# A nanobody against a Gemmatimonadales DUF5666 protein

The target was a DUF5666 domain-containing protein from a Gemmatimonadales bacterium.

Target sequence: MPLGRLGVGALLVVALWSSACVDRERPSFLGPNNSLGPVIDIQVPSQDTTVVLGSNVLVAGLAVDLDGVDVVIFDVIGVNFTLPPLNTDADTVLFSFTVPTSGLVAGDTVTVGIFGFDLLGERGDTAFRRVVLQ

Starting nanobody, numbered sequentially along the chain: QVQLQESGGGLVQAGGSLRLSCAVSGIIFSSYFLYWYRQAPGKQRELVAIILSETITHYADSAKGRFTISRDNTKNTVYLQMDNLKPEDTAVYYCNAGRLFDEYWGQGTQVTVSS

Folding the sequences together gives this model.
């Protein structure tokens, strides 16, 4: 099956629904309703981390949704920094941005949350990264 | 303690307009993103609009050009102006206030658009 932005998924979505008996389901504790929206993969930083005081934080990754990613929202806490949403209609969307840390001190935490909505209006799970200044 | 109360729903003829309001208490309103969602009978809840600040907004395709989200941080209220309403806009409309670790929902207000 081609996995592009084609509407062929309507029939296959029904078939996949009927094929809920497929052997490789995700664990039930992952909340299937939120898993229908875009999946966010934060690649940089690859995990929660620390940075040297005075260093800015690079954040990069991708959002993926076979129904098409409509928008990616960036919610950054611990610093006075706001990004506009990333508007798109592609199945795979790259993002990259730098969070300034001027005015923060050792021990301060920056938390980056990223989530999206697909073209069907479904929200995906929020991906997080926590960064502590040392 | 946190309360989100929607109002302004009702019955309207196709082509008409409604303005939804959501009054929010118990949070620092200006620090939250505000959302409108809707859920029609038999359908999944879907995004309608997002307002991150007084000037930064996003609309679902079904709402673009017809609906306008706005917020008044002095009244702790978010609005949805809905113009050129269609029968497919019939749904319960929900207000949501969200921040990274906090999310709050209103109870919803019914909008019914007759043909």
């Amino acid at each position: 099956m081609p996995l592009g932005r084609l509407g062929v998924g309507a029939l296959l979505v029904v078939a996949l629904w009927s094929s809920a008996c497929v052997d490789r389901e995700r664990p039930s504790f992952l909340g299937p309703n939120n898993s229908l929206g875009p999946v966010i993969d934060i690649q940089v930083p690859s995990q929660d981390t620390t940075v040297v005081l005075g260093s800015n934080v690079l954040v990069a990754g991708l959002a993926v949704d076979l129904d098409g990613v409509d928008v990616v929202i960036f919610d950054v806490i611990g610093v006075n920094f706001t990004l506009p949403p990333l508007n798109t209609d592609a199945d795979t969307v790259l993002f990259s941005f730098t969070v300034p840390t001027s005015g923060l001190v050792a021990g301060d935490t920056v938390t980056v949350g990223i989530f999206g909505f697909d073209l069907l209006g479904e929200r995906g799970d929020t991906a997080f990264r926590r960064v502590v200044l040392q | 303690q946190v309360q989100l109360q929607e109002s302004g729903g009702g019955l309207v003829q196709a082509g008409g307009s409604l303005r939804l309001s959501c009054a929010v208490s118990g949070i620092i309103f200006s620090s939250y993103f505000l959302y409108w969602y809707r859920q029609a009978p038999g359908k999944q809840r879907e995004l309608v609009a997002i307002i991150l600040s007084e000037t930064i907004t996003h609309y679902a395709d079904s709402a673009k050009g017809r609906f306008t989200i706005s917020r008044d941080n002095t009244k702790n209220t978010v609005y949805l102006q809905m113009d050129n309403l269609k029968p497919e806009d019939t749904a319960v409309y929900y207000c949501n206030a969200g921040r990274l670790f906090d999310e709050y929902w209103g109870q919803g207000t019914q909008v019914t658009v007759s043909s």

All structures and mutational effects here were inferred by computational prediction, and none was measured.

## Binder His58 and the target's Asp70 region

The first mutant was Tyr35Phe+His58Ser. Binder Tyr35, in CDR1, lay against target Phe115 and Phe117, while His58, in CDR2, hydrogen-bonded to target Asp70 and Asn87 and touched Val71. Predicted affinity fell sharply. The complex could not be placed reliably, but serine was probably too short to replace the histidine.

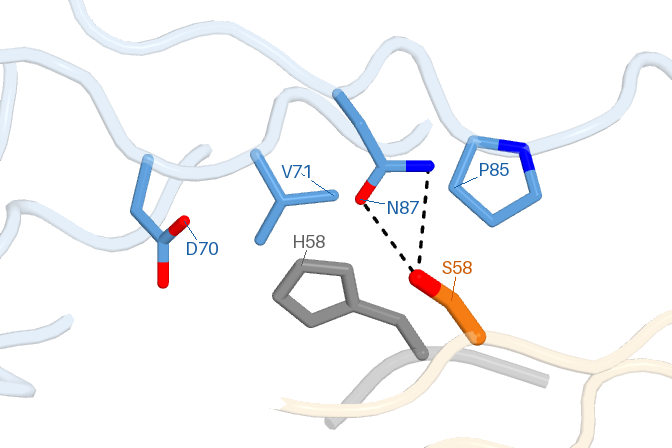
His58Ser near target Asp70, Val71 and Asn87, with the old side chain gray, the new one orange and target residues blue. Dashes in these pictures mark polar contacts in a single prediction; some don't hold up in repeat predictions, and the text doesn't count them.

His58Asp+Arg99Lys altered the same histidine and the CDR3 arginine that formed a salt bridge with target Asp75 and touched Ile77. So edited, the binder was expected to bind much less strongly. No dependable pose emerged. Aspartate may have repelled target Asp70, and lysine lacks arginine's broad hydrogen-bonding group.

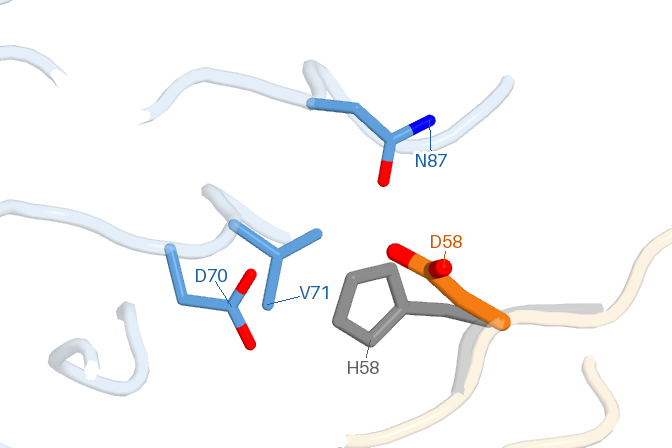
His58Asp, overlaid on the earlier pose, near target Asp70, Val71 and Asn87.

Next came His58Leu+Leu100Gln. CDR3 Leu100 made a backbone hydrogen bond to target Asp75 and nestled among Ile77, Thr111, Gly113 and Phe128. The pair badly hurt predicted binding. The pose was uncertain, but leucine could not supply His58's hydrogen bonds, and glutamine probably suited that largely nonpolar patch poorly.

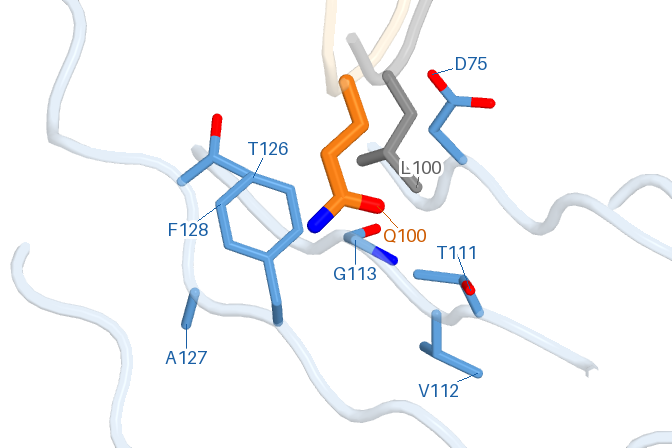
Leu100Gln, overlaid on the earlier pose, near target Asp75, Thr111, Gly113 and Phe128.

## The target's strands and the Pro85 loop

In Phe33Leu+Phe101Arg, one binder ring had covered target Ile73 and Asp75, the other Ile77, Thr111 and Phe128. Modelled affinity decreased. Without a trustworthy pose, lost aromatic contact with the strands was only a plausible explanation.

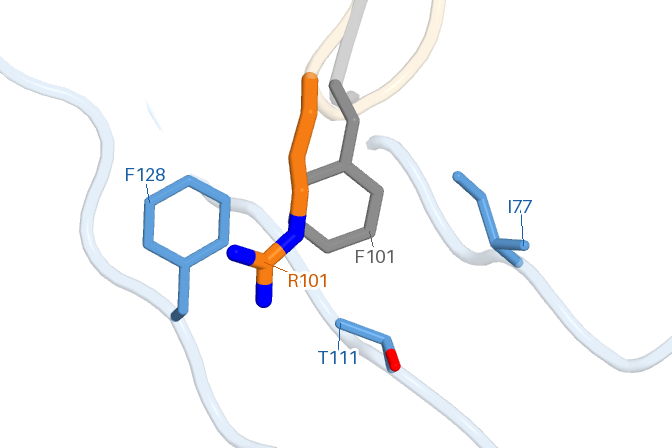
Phe101Arg, overlaid on the earlier pose, near target Ile77, Thr111 and Phe128.

Leu52Ile+Ile56Gln+Arg99Ser changed the CDR2 residues resting on target Pro85, along with the arginine paired with Asp75. This mutant was predicted to bind less strongly. Its placement was unresolved, though serine could not have kept the salt bridge.

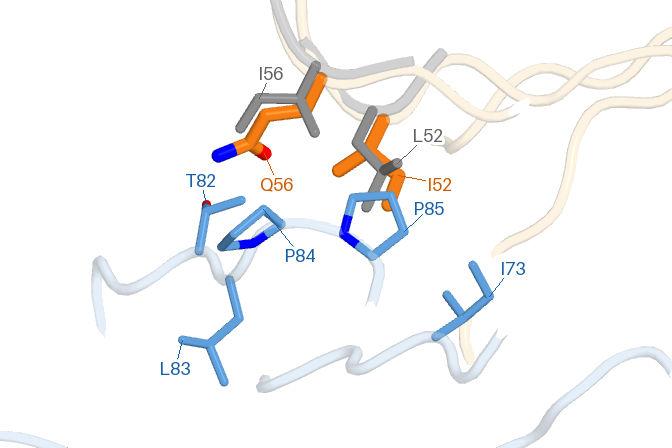
Leu52Ile and Ile56Gln near target Ile73, Pro84 and Pro85.

Leu52Phe+Arg99Ile revisited the contacts with target Pro85 and Asp75. It did serious harm to computed binding. Again the pose was unreliable; the missing positive charge was one suspect, and crowding by phenylalanine another.

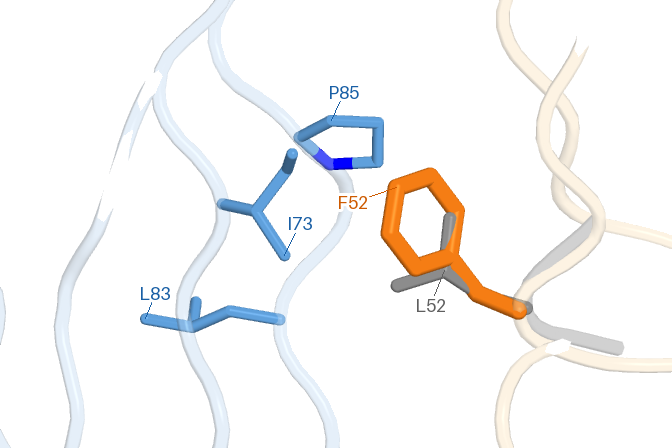
Leu52Phe near target Ile73, Leu83 and Pro85.

Ile50Leu+Glu103Met replaced a CDR2 residue lying on target Ile73 and Phe117, and a CDR3 residue salt-bridged to Arg123. Predicted affinity increased, and this became the parent sequence. Leu50 kept the same partners and Met103 leaned against Arg123, while binder Phe101 left target Thr111. The salt bridge appeared dispensable, and leucine may have fitted better, but the contacts did not explain the gain.

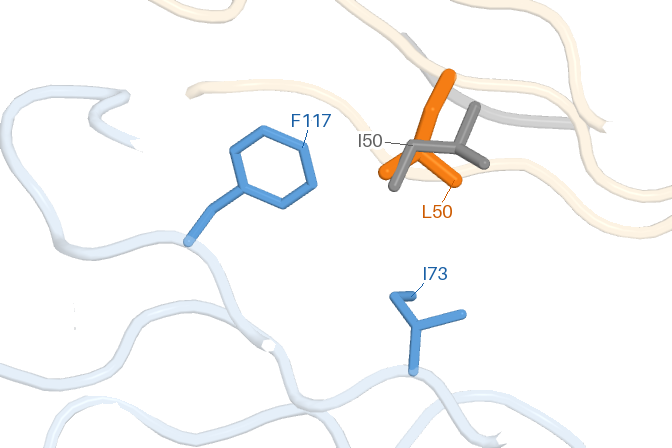
Ile50Leu beside target Ile73 and Phe117.

## CDR1 and CDR3 against the target's sheet

Phe33Val+Tyr35Lys removed the binder rings over target Ile73, Asp75, Phe115 and Phe117. Binding was expected to be far weaker. No convincing pose was found; valine offered less surface, and lysine probably put a charge against the target's phenylalanines.

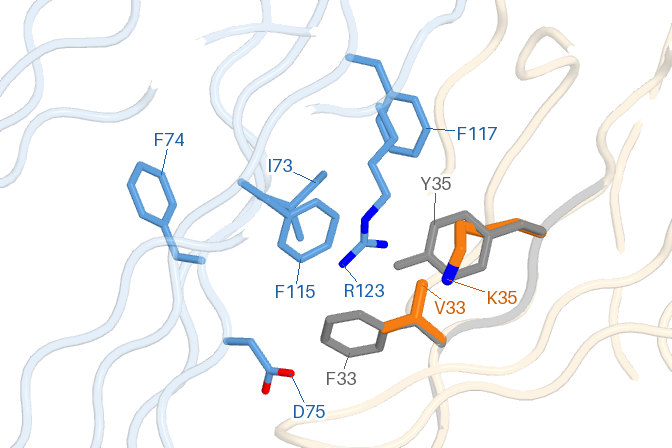
Phe33Val and Tyr35Lys, overlaid on the earlier pose, near target Ile73, Asp75, Phe115 and Phe117.

Tyr35Ser+Leu100Phe changed that tyrosine again, plus the leucine then touching target Asp75, Ile77 and Phe128. It hurt predicted binding. The pose shifted, Ser35 made no lasting contact, and Phe100 reached target Thr111 and Gly113 but lost Phe128 and the backbone hydrogen bond. Binder Leu50 also left target Phe117. Despite fresh contacts elsewhere, a gap at one site and a rigid ring at the other seemed to unseat the interface.

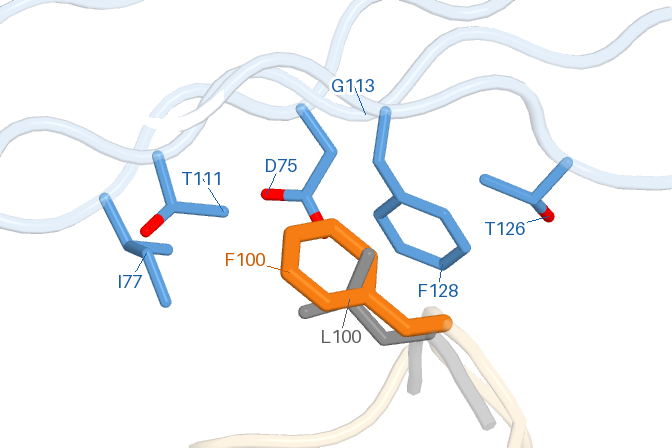
Leu100Phe near target Asp75, Ile77, Thr111 and Gly113, with the old binder overlaid on the new pose.

Ile56Asp+Leu100Met altered the isoleucine on target Pro85 and the same CDR3 leucine. Modelled affinity rose greatly, making this the parent sequence. Asp56 touched both Pro84 and Pro85. Met100 kept the hydrogen bond to target Asp75 and the Ile77 contact, trading Phe128 for Thr111, Val112 and Gly113. Its flexible chain may have followed the sheet more closely, although either mutation could have driven the gain.

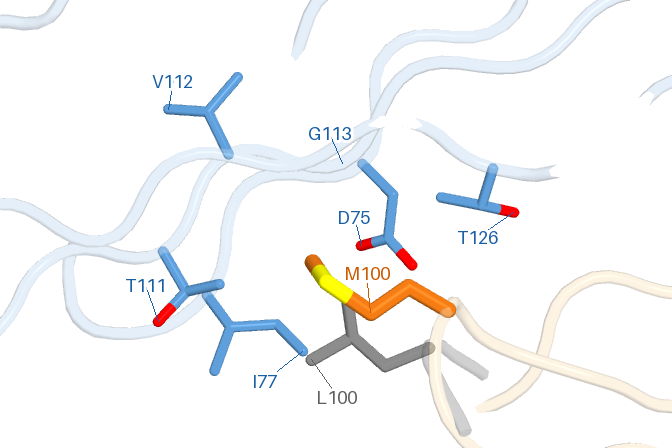
Leu100Met near target Asp75, Ile77, Thr111, Val112 and Gly113, with the old binder overlaid on the new pose.

## The rim and the CDR2 surface

Leu34Met+Ser53Thr involved CDR1 and CDR2 residues with no consistent target contact. The mutant was predicted to bind about as strongly as the parent sequence. Neither new side chain engaged the target, which probably explained the indifference.

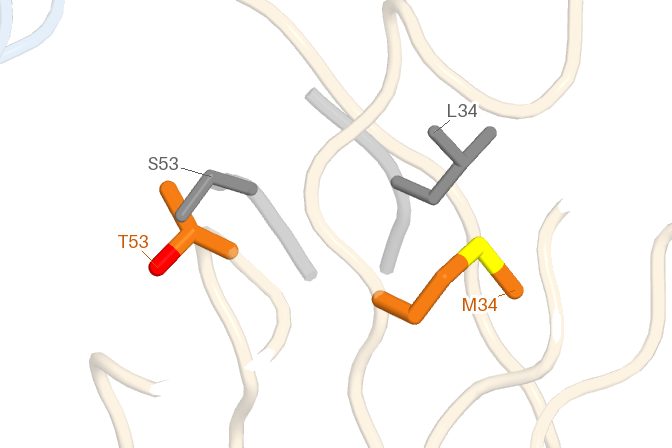
Leu34Met and Ser53Thr, with no target residue close enough to draw.

Ile28Thr+Leu34Met+Met103Asp combined noncontacting CDR1 positions with the methionine against target Arg123. It left computed binding essentially unchanged. None of the new residues held a contact, but binder Tyr35 regained target Phe115 and Arg99 hydrogen-bonded to the backbone of target Val76, perhaps offsetting the loss.

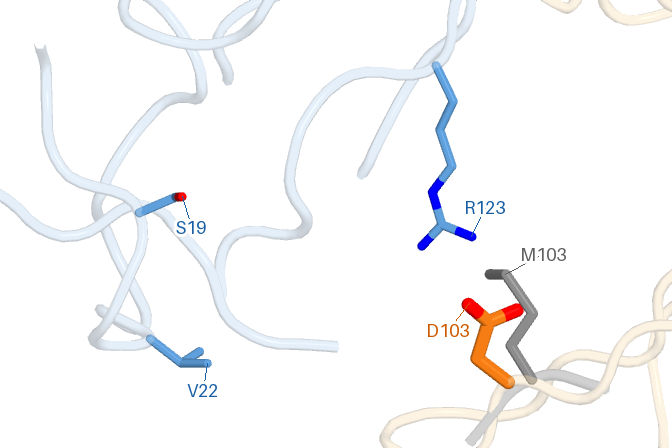
Met103Asp with target Ser19, Val22 and Arg123.

In Leu52Tyr+Thr57Trp+Arg99Asn, the leucine had touched target Ile73 and Pro85, the threonine had grazed Pro85, and the arginine had paired with Asp75. Predicted affinity dropped steeply. The pose was indeterminate, but the loss matched every other mutant lacking Arg99, and the added rings may have crowded CDR2.

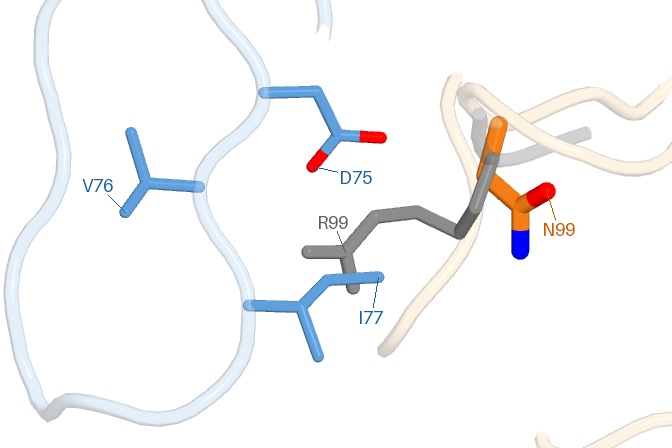
Arg99Asn near target Asp75, Val76 and Ile77.

Leu50Ile+Asp56Ile+Met103Glu restored the starting residues at positions touching target Ile73 and Phe117, Pro84 and Pro85, and Arg123, respectively. It was expected to bind less strongly. The Arg123 salt bridge returned, but Ile56 missed Pro84, and binder Leu52 and His58 lost close contact with target Ile73 and Asp70. Since Met100 remained, the reverted residues apparently contributed as a group.

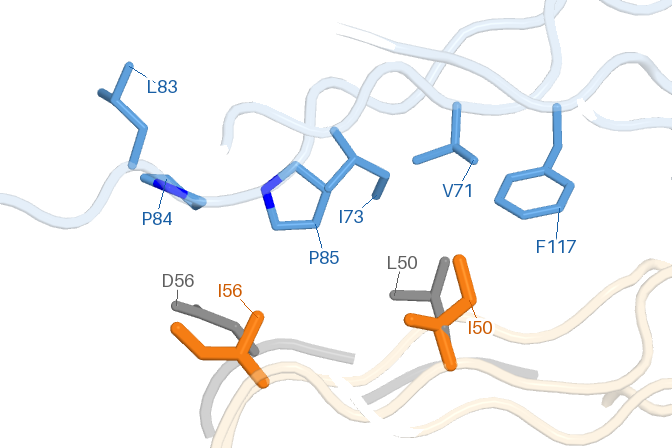
Leu50Ile and Asp56Ile near target Ile73, Pro84, Pro85 and Phe117.

Ile28Thr+Leu34Met+Ser53Thr changed only positions without persistent contacts. It made little difference to predicted binding. The new residues stayed clear of the target, and binder Met103 slipped off target Arg123, suggesting that this contact mattered little.

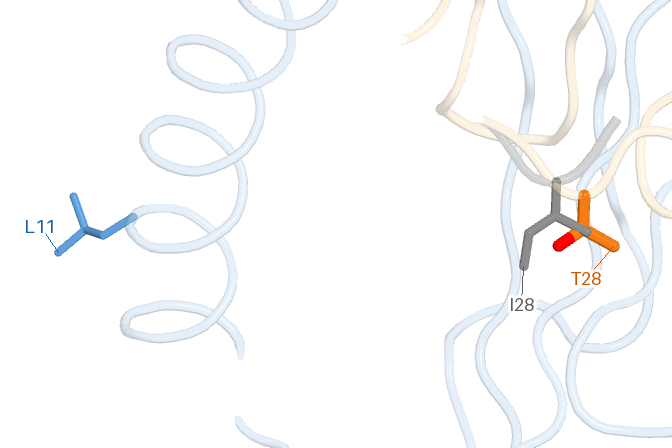
Ile28Thr with target Leu11.

Ser31Asp+Ser53Thr+Met103Asp replaced noncontacting serines in CDR1 and CDR2 and the methionine on target Arg123. Modelled affinity increased, and this became the parent sequence. The pose shifted: Thr53 brushed target Thr82, neither aspartate made steady contact, and binder Arg99 and Met100 both engaged target Val76. Reseating of CDR3 may have helped. Only Ser31Asp had not appeared in a neutral mutant, but it was never tested alone.

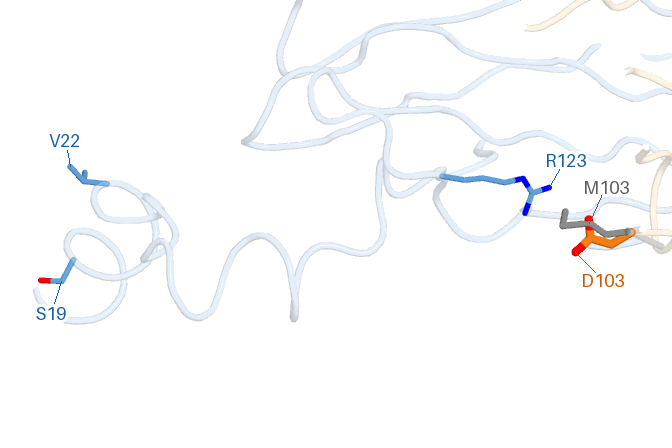
Met103Asp with target Ser19, Val22 and Arg123.

## Contacts with target Phe117 and Phe128

Tyr35Trp+Phe101Tyr enlarged the binder rings on target Phe117 and Phe128. Binding was predicted to be much weaker. Both rings kept their partners and CDR3 gained polar contacts, including an Asp103 salt bridge to target Arg123. However, framework Glu46 and Leu47 left target Gly121, breaking Leu47's backbone hydrogen bond. The extra bulk may have levered the framework away.

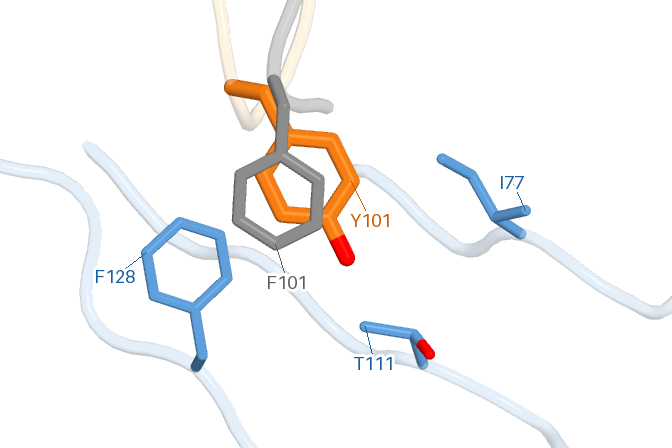
Phe101Tyr near target Ile77, Thr111 and Phe128.

Asp56Trp+His58Tyr+Phe101Lys changed the residues on target Pro84 and Pro85, Asp70 and Asn87, and Phe128, respectively. It severely hurt computed binding. The new residues kept most partners, but Tyr58 lost the Asn87 hydrogen bond and the pose moved. Binder Tyr37 left target Phe117 and the Gly121 hydrogen bond broke again, possibly because the larger CDR2 residues displaced the framework.

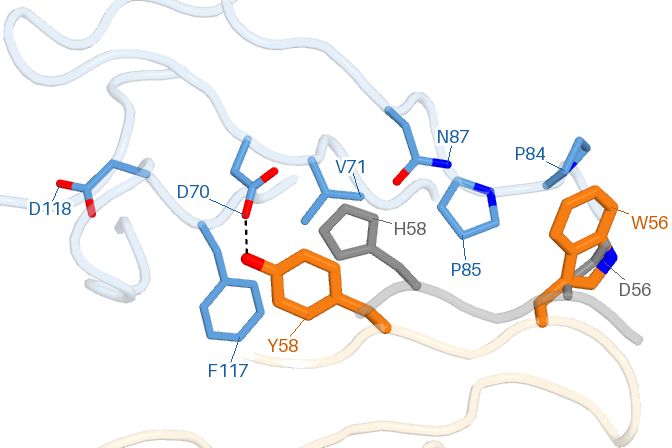
His58Tyr and Asp56Trp near target Asp70, Val71, Pro84, Pro85 and Asn87.

## What this target wants from a binder

The best design carried Ser31Asp+Ile50Leu+Ser53Thr+Ile56Asp+Leu100Met+Glu103Asp. Its interface was confidently modelled, and it was predicted to bind far more strongly than the starting nanobody.

Final sequence: QVQLQESGGGLVQAGGSLRLSCAVSGIIFSDYFLYWYRQAPGKQRELVALILTETDTHYADSAKGRFTISRDNTKNTVYLQMDNLKPEDTAVYYCNAGRMFDDYWGQGTQVTVSS

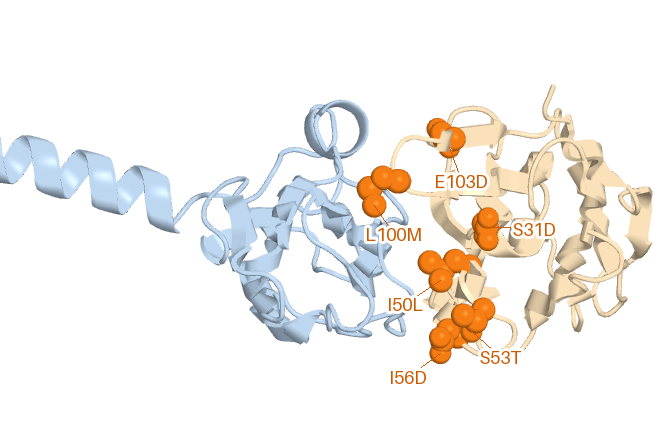
The final complex, with the target pale blue, the binder pale orange and side chains differing from the start as orange spheres.

The predictions favored a closely fitted, largely nonpolar center: binder Phe33, Tyr35, Tyr37, Leu47, Leu50 and Leu52 over target Ile73 and Phe117, flexible Met100 along the strands around Ile77 and Gly113, and Phe101 on Phe128. Around it they favored binder His58 bonding to target Asp70 and Asn87, Arg99 pairing with Asp75, and the backbone of Leu47 bonding to Gly121. Aspartate at binder position 56 was compatible with the target's proline loop, and position 103 needed no salt bridge.

The changes to avoid were replacements of binder Tyr35, His58, Arg99 or Phe101, glutamine or phenylalanine at position 100, and added bulk that might lift the framework off target Gly121. Every mutant combined several mutations, so these remain inferred preferences for each position.